# Mutating a nanobody against a PTS EIIB type-2 domain-containing protein

The target is a PTS EIIB type-2 domain-containing protein from Bacillota.

Target sequence: MKIACVCAMGLGSSLILRMTVETALKQLHMKDVEVEVVDTSTARGSQADIIVSSHSFCEQLSDMGVAMIEVVNYTDANYIKEQLQKILFAQ

Starting nanobody, numbered sequentially along the chain: QVQLVESGGGLVQPGGRLRLSCAASGFRIKYNDMQWYRQSPGTERELVAAIKAGSTRTDYGDSVKGRFTISRDNAKTTVYLEMNSLKPEDTATYYCSAEIAGEQYWGRGTQVTVSS

All structures and binding outcomes here are computed predictions, and none comes from a measurement.

## Arg28Val/Gly54Ile

Problem. In the computational model, does Arg28Val/Gly54Ile tighten or loosen the complex with the target?

Solution. It loosens the modelled complex, so the starting nanobody remains the working design. The binder's Arg28, in CDR1, makes a backbone hydrogen bond with target Leu88 and rests against target Ala90, while Gly54, in CDR2, grazes target Asp49. The mutant cannot be placed reliably. Either branched side chain might disturb its loop, but their effects cannot be separated.

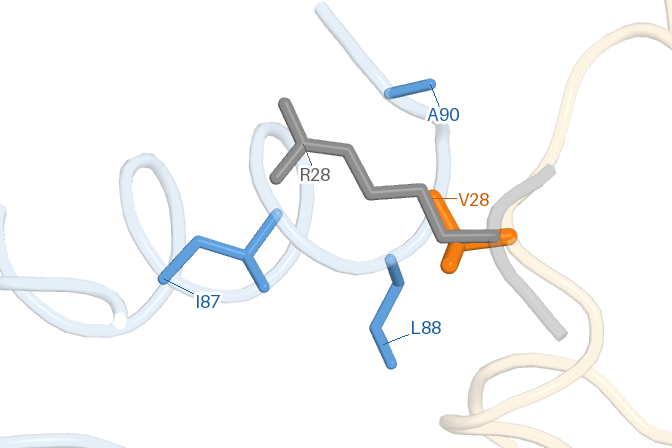
Arg28Val is shown with the old side chain in gray, the new one in orange and target Ile87, Leu88 and Ala90 in blue. Dashes in these pictures mark polar contacts in a single prediction; the text follows the consensus of the predictions, so the two can differ.

## Tyr31Phe

Problem. How does Tyr31Phe alter the way the binder recognises the target?

Solution. Predicted recognition worsens, and tyrosine stays. Tyr31, in the binder's CDR1, lies against target Met1, Asp49, Ile50 and Ile87, whereas the mutant has no dependable binding geometry. Phenylalanine lacks only the hydroxyl, which suggests that a polar tip matters in this otherwise greasy patch, perhaps because Asp49 borders it.

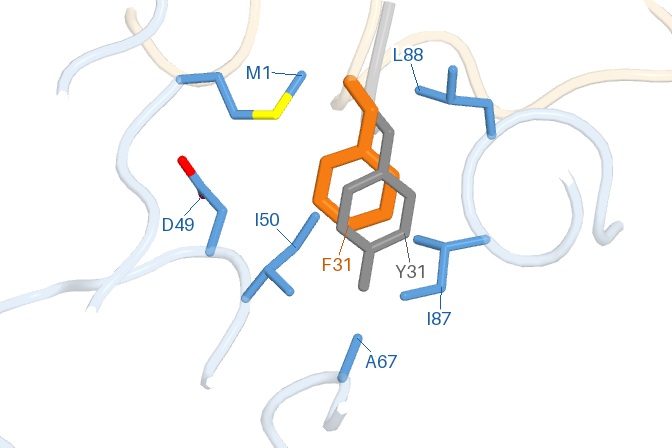
Tyr31Phe is shown among target Met1, Asp49, Ile50 and Ile87.

## Tyr31Arg/Gly102Gln

Problem. Does Tyr31Arg/Gly102Gln make this nanobody a weaker binder?

Solution. Yes, it is predicted to be weaker, and neither mutation is kept. Arginine replaces the binder's packed Tyr31 ring with a flexible, charged chain. Glutamine adds bulk in CDR3, where Gly102 brushes target Leu28 and His29. No convincing complex emerges, and either mutation could be responsible.

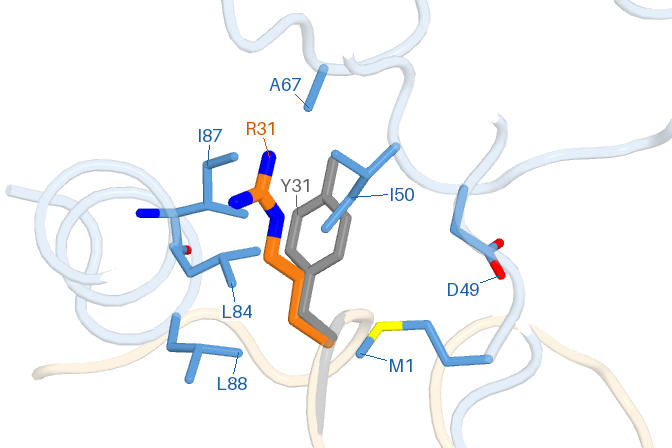
Tyr31Arg is laid onto the earlier design's pose, beside target Met1, Asp49, Ile50 and Ile87.

## Phe27Trp

Problem. Is Phe27Trp tolerated without loss of affinity?

Solution. No, predicted affinity falls, so Phe27 stays. This CDR1 ring sits against target Phe89, as do the binder's Val2 and Ile100. Tryptophan is also aromatic, but its larger ring system may fit this shared site poorly. The mutant's placement is too uncertain to confirm that.

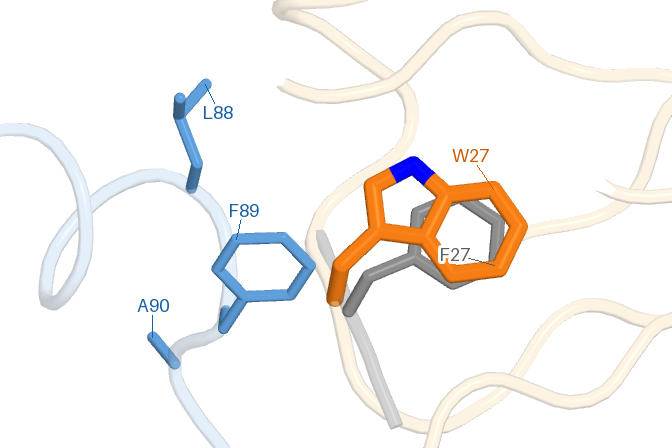
Phe27Trp appears beside target Leu88, Phe89 and Ala90.

## Lys30Tyr

Problem. If we swap in Lys30Tyr, does the binder hold onto the target any differently?

Solution. Yes, it is predicted to hold on better, and this mutant becomes the working design. Lys30, in CDR1, has no lasting contact with the target. Tyrosine both leans on target Asp49 and hydrogen-bonds to it. The gain plausibly comes from a rigid ring that offers a packing surface and a hydrogen-bond donor together.

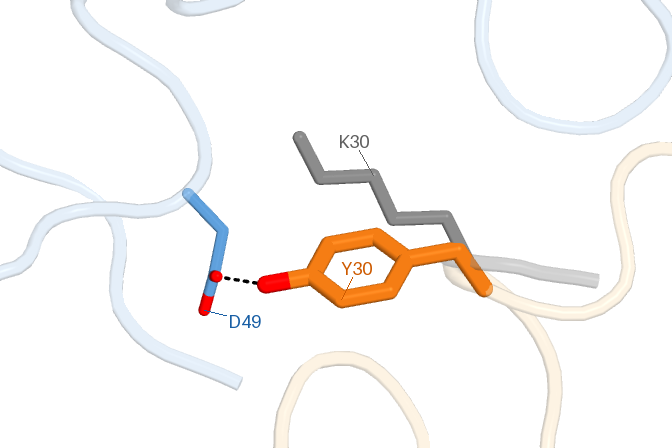
Lys30Tyr is shown with target Asp49.

## Ala101Met

Problem. Is the Ala101Met mutant a stronger or weaker binder than the working design?

Solution. Much weaker in the prediction, so it is set aside. Ala101, in CDR3, nestles against target Leu28. With methionine, the model finds no reliable arrangement of the two proteins. The longer side chain may be hard to accommodate in this particular sequence, but there are no new contacts to show why.

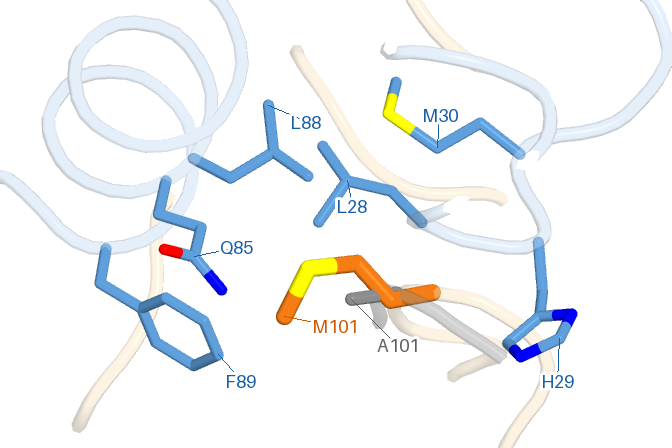
Ala101Met is drawn with target Leu28, Gln85, Leu88 and Phe89.

## Asn32Val

Problem. Does Asn32Val tighten or loosen the modelled complex?

Solution. It tightens the modelled complex and joins Lys30Tyr in the working design. Asn32, in CDR1, hydrogen-bonds to the backbone of target Leu88, whereas valine only skims that residue. The contacts alone do not explain the gain. A small nonpolar side chain may suit the neighbouring leucine or favor a useful loop shape.

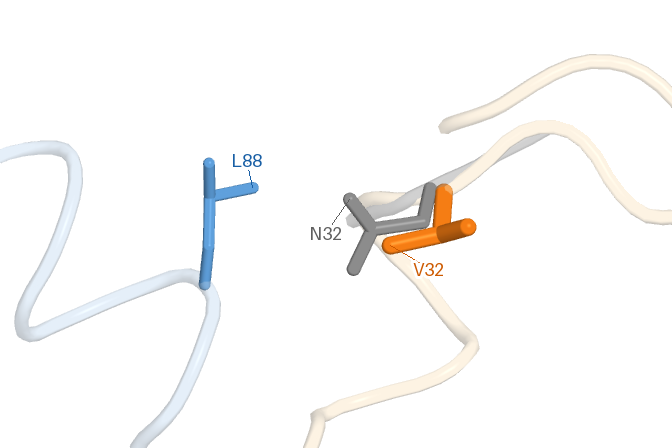
Asn32Val appears next to target Leu88.

## Arg28Met

Problem. How does Arg28Met affect recognition of the target?

Solution. Computed recognition worsens, and the mutation is dropped. Like the binder's Arg28, methionine makes a backbone-to-backbone hydrogen bond with target Leu88 and lies against target Ala90. These unchanged contacts leave the loss unexplained, although the position may prefer a polar side chain.

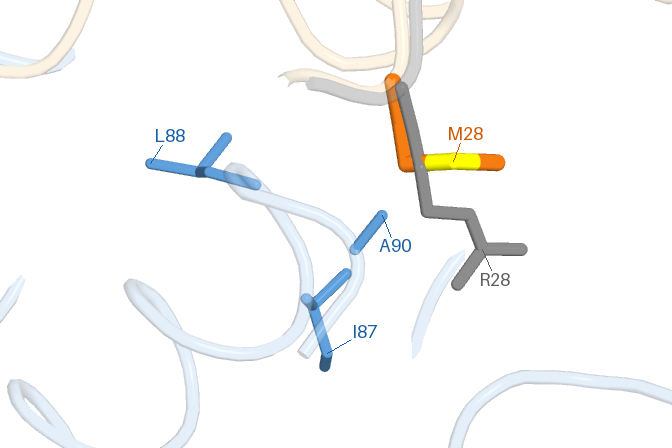
Arg28Met is shown alongside target Ile87, Leu88 and Ala90.

## Gly102Asn

Problem. Might Gly102Asn make the nanobody a weaker binder of the target?

Solution. Yes, far weaker by prediction, so glycine stays. The binder's Gly102 lightly touches target Leu28 and His29. Asparagine presses against His29, and binder Tyr31 gains contact with target Leu88, so the result is poorer despite added packing. CDR3 may need a backbone shape or close approach that glycine allows most easily.

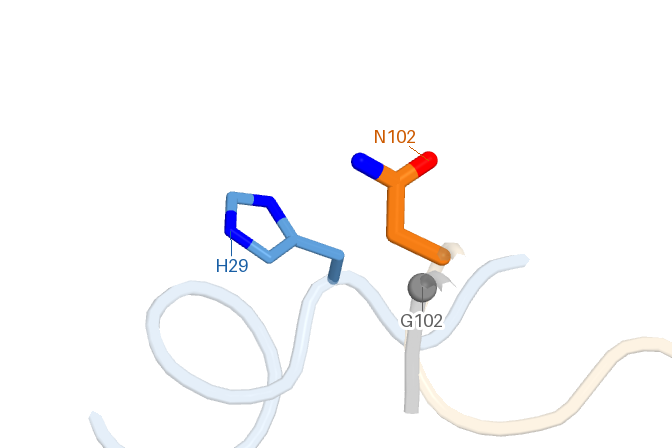
Gly102Asn is drawn beside target His29.

## Ala101Gly

Problem. Can the binder take Ala101Gly without losing affinity?

Solution. No, predicted affinity drops sharply, and the working design is unchanged. The binder's Ala101 now only grazes target Leu28 and His29, yet removing its methyl group leaves no well-defined complex. Glycine may make CDR3 too flexible, besides taking away a little hydrophobic surface.

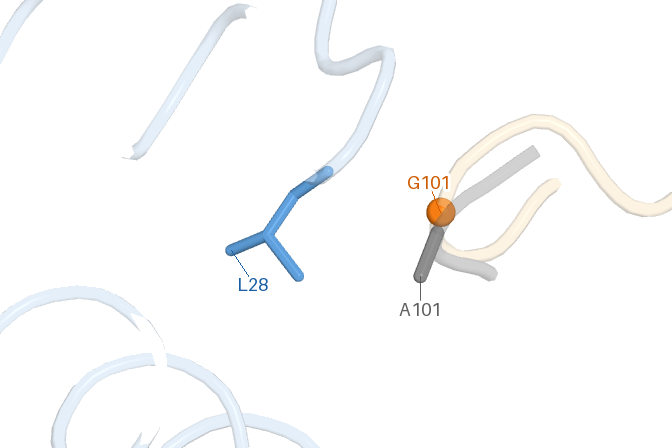
Ala101Gly is shown with target Leu28.

## Ala101Ser

Problem. With Ala101Ser swapped in, does the binder hold the target any differently?

Solution. Yes, its modelled hold weakens, so alanine stays. Serine keeps alanine's faint contacts with target Leu28 and His29 and also brushes target Leu88. Elsewhere, binder Tyr31 meets Leu88, and binder Glu99 forms a salt bridge with target Lys31. The cost of putting a hydroxyl between leucines may outweigh these additions.

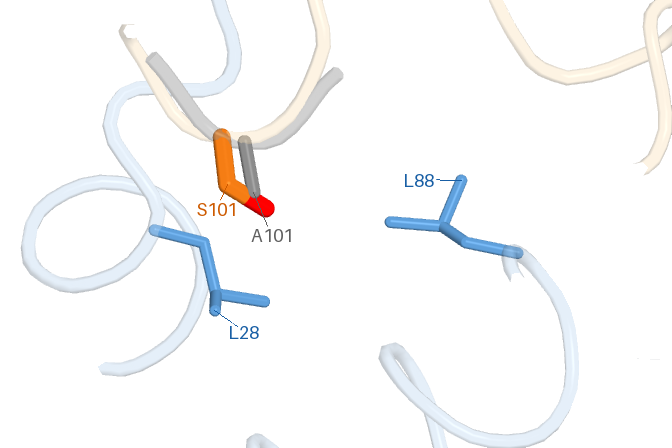
Ala101Ser appears with target Leu28 and Leu88.

## Tyr31Val

Problem. Does the Tyr31Val mutant bind more strongly or more weakly than the working design?

Solution. It is predicted to bind far more weakly and is discarded. The binder's Tyr31 spans target Met1, Ile50 and Ile87, while the mutant has no trustworthy placement. Valine is hydrophobic but probably too short to cover the same patch, and it lacks the hydroxyl.

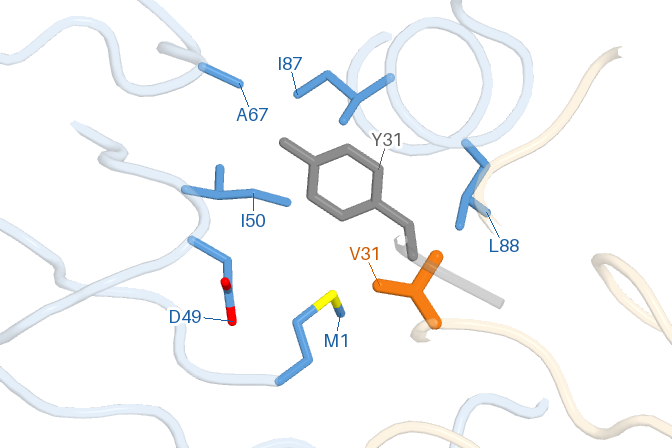
Tyr31Val is drawn among target Met1, Asp49, Ile50 and Ile87.

## Gly102Ile

Problem. In the model, is the complex tighter or looser with Gly102Ile?

Solution. The modelled complex is much looser, and Gly102 is retained. Where the binder's glycine just reaches target Leu28 and His29, isoleucine introduces a bulky, branched side chain, and the binding geometry becomes uncertain. Together with the asparagine result, this suggests that the loop resists added bulk here, whether polar or greasy.

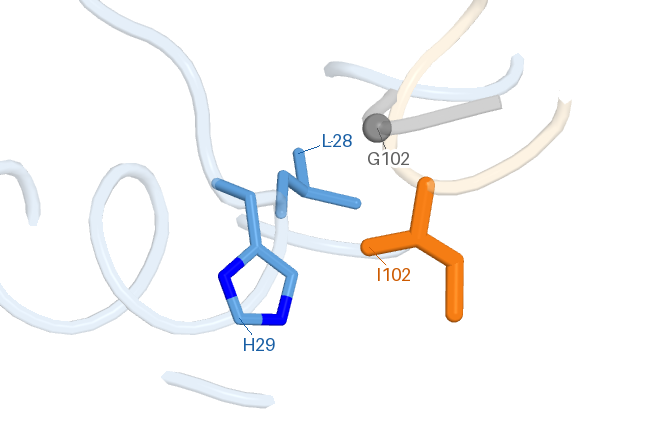
Gly102Ile is shown near target Leu28 and His29.

## Ile100Tyr

Problem. What does Ile100Tyr do to the binder's recognition of the target?

Solution. Predicted recognition worsens greatly, so isoleucine stays. Ile100, in CDR3, rests on target Phe89. Tyrosine could in principle pair with that ring, but the mutant settles into no clear complex. Its extra length and polar end may suit the site less well than a compact aliphatic group.

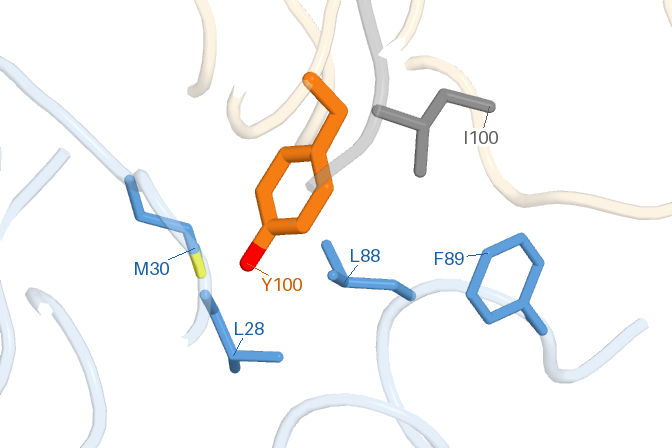
Ile100Tyr is laid onto the earlier design's pose, with target Leu28, Met30, Leu88 and Phe89.

## Arg28Asn

Problem. Is Arg28Asn tolerated without loss of affinity?

Solution. Yes, and predicted affinity even improves, so it enters the working design. The binder's residue 28 keeps its backbone hydrogen bond with target Leu88, and its packing against target Ala90 gives way to another backbone-to-backbone hydrogen bond. Since these bonds use the main chain, asparagine probably helps indirectly, perhaps through the shape of CDR1.

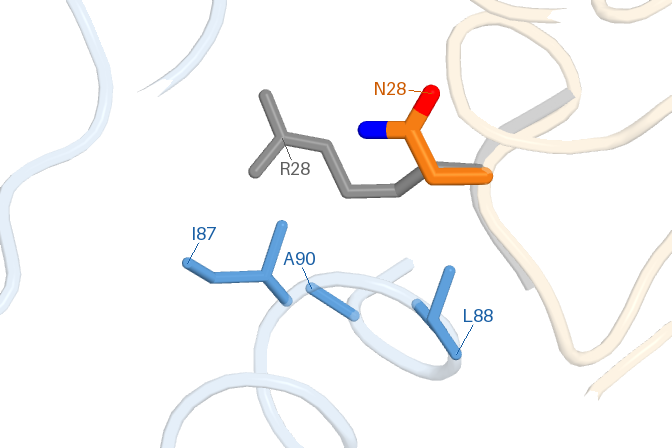
Arg28Asn appears alongside target Ile87, Leu88 and Ala90.

## Ala101Ser in the Asn28 background

Problem. If we swap in Ala101Ser now, does the binder's hold on the target change?

Solution. Yes, the predicted hold again weakens, and serine is not kept. As before, it adds a light touch on target Leu88 to alanine's glancing contacts with target Leu28 and His29. The same outcome in two backgrounds supports the inference that a hydroxyl is unwelcome here.

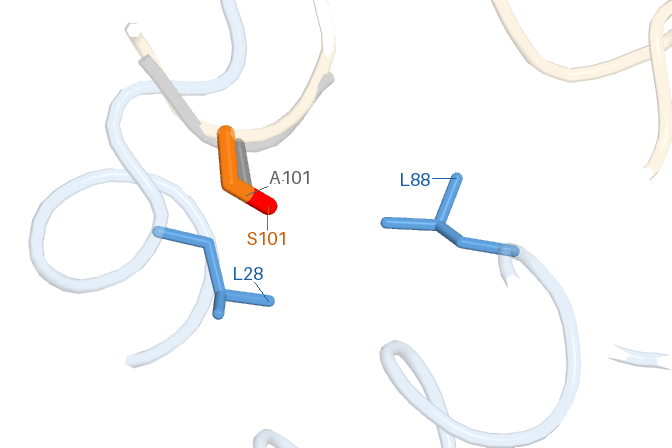
Ala101Ser is drawn near target Leu28 and Leu88.

## Tyr31Ile

Problem. Would Tyr31Ile leave the nanobody a weaker binder?

Solution. Yes, it is computed to be far weaker, and tyrosine stays. The binder's Tyr31 contacts target Met1, Asp49, Ile50 and Ile87, and here also hydrogen-bonds to the Asp49 backbone. The mutant cannot be positioned with confidence. As with valine, hydrophobicity alone seems unable to replace tyrosine's reach and polar tip.

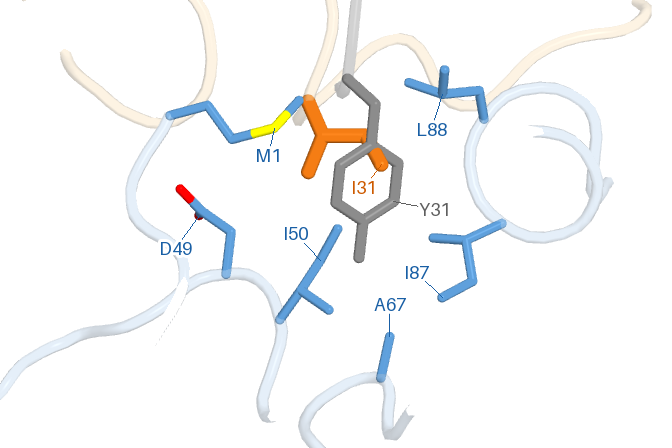
Tyr31Ile is shown amid target Met1, Asp49, Ile50 and Ile87.

## Tyr30Arg/Ala101Met

Problem. Is the Tyr30Arg/Ala101Met mutant a stronger or weaker binder than the working design?

Solution. Stronger in the prediction, and both mutations are kept. The binder's Arg30 gives up tyrosine's hydrogen bond and packing with target Asp49, only skimming it and target Gly65. Binder Tyr31 also loses its bond to the Asp49 backbone. Meanwhile, Met101 replaces alanine's faint contacts with packing against target Leu28, Gln85, Leu88 and Phe89.

That largely hydrophobic contact may offset the lost bonds. However, Ala101Met alone fares badly in an earlier background, and binder positions 28, 30 and 32 all differ now, so neither mutation can take sole credit.

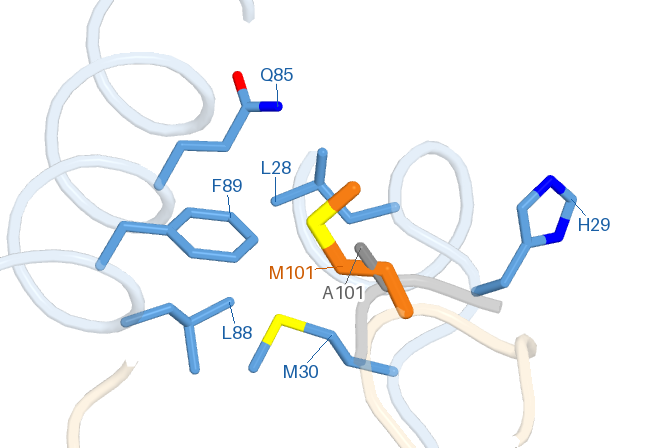
Ala101Met appears among target Leu28, Gln85, Leu88 and Phe89.

## Arg28Asn/Lys30Arg/Asn32Val/Ala101Met

This last mutant is the best design overall. It is predicted to bind far better than the starting nanobody, and its interface is modelled with confidence.

Final sequence: QVQLVESGGGLVQPGGRLRLSCAASGFNIRYVDMQWYRQSPGTERELVAAIKAGSTRTDYGDSVKGRFTISRDNAKTTVYLEMNSLKPEDTATYYCSAEIMGEQYWGRGTQVTVSS

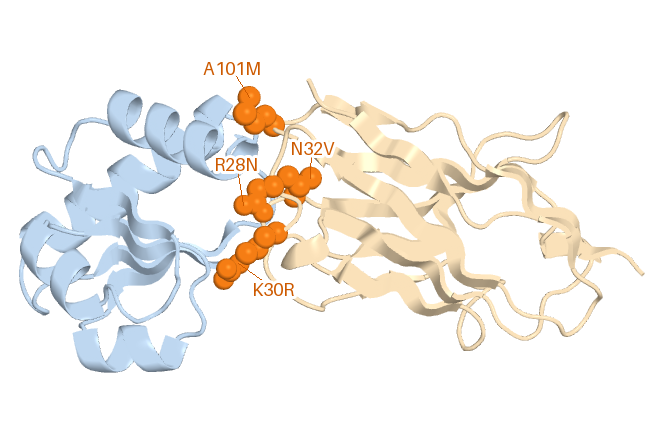
The whole final complex shows the target in pale blue, the binder in pale orange and the side chains that differ from the start as orange spheres.

## What this target wants from a binder

The predictions favor hydrophobic packing around target Leu88 and Phe89. Binder Phe27 and Ile100 meet Phe89, and Met101 extends that contact toward target Leu28. They also favor tyrosine at binder position 31, covering target Met1, Asp49, Ile50 and Ile87, over every replacement tried.

Polar contacts surround this packing. In the final model, binder Asn28 and Ala53 make backbone hydrogen bonds with target Leu88 and Met1, respectively. Binder Lys52 forms a salt bridge with target Asp32, and binder Glu99 with target Lys31. Binder Asp33 lies near the like-charged target Asp32, a possible liability that remains untested.

In the binder's CDR1, the predictions prefer asparagine to arginine or methionine at 28, and valine to asparagine at 32. At 30, tyrosine helps as a single mutation, whereas arginine is supported only together with Met101, whose own value appears to depend on the surrounding sequence. They favor avoiding larger aromatics at 27 and 100, glycine or serine at 101, and any of the tested replacements for Gly102.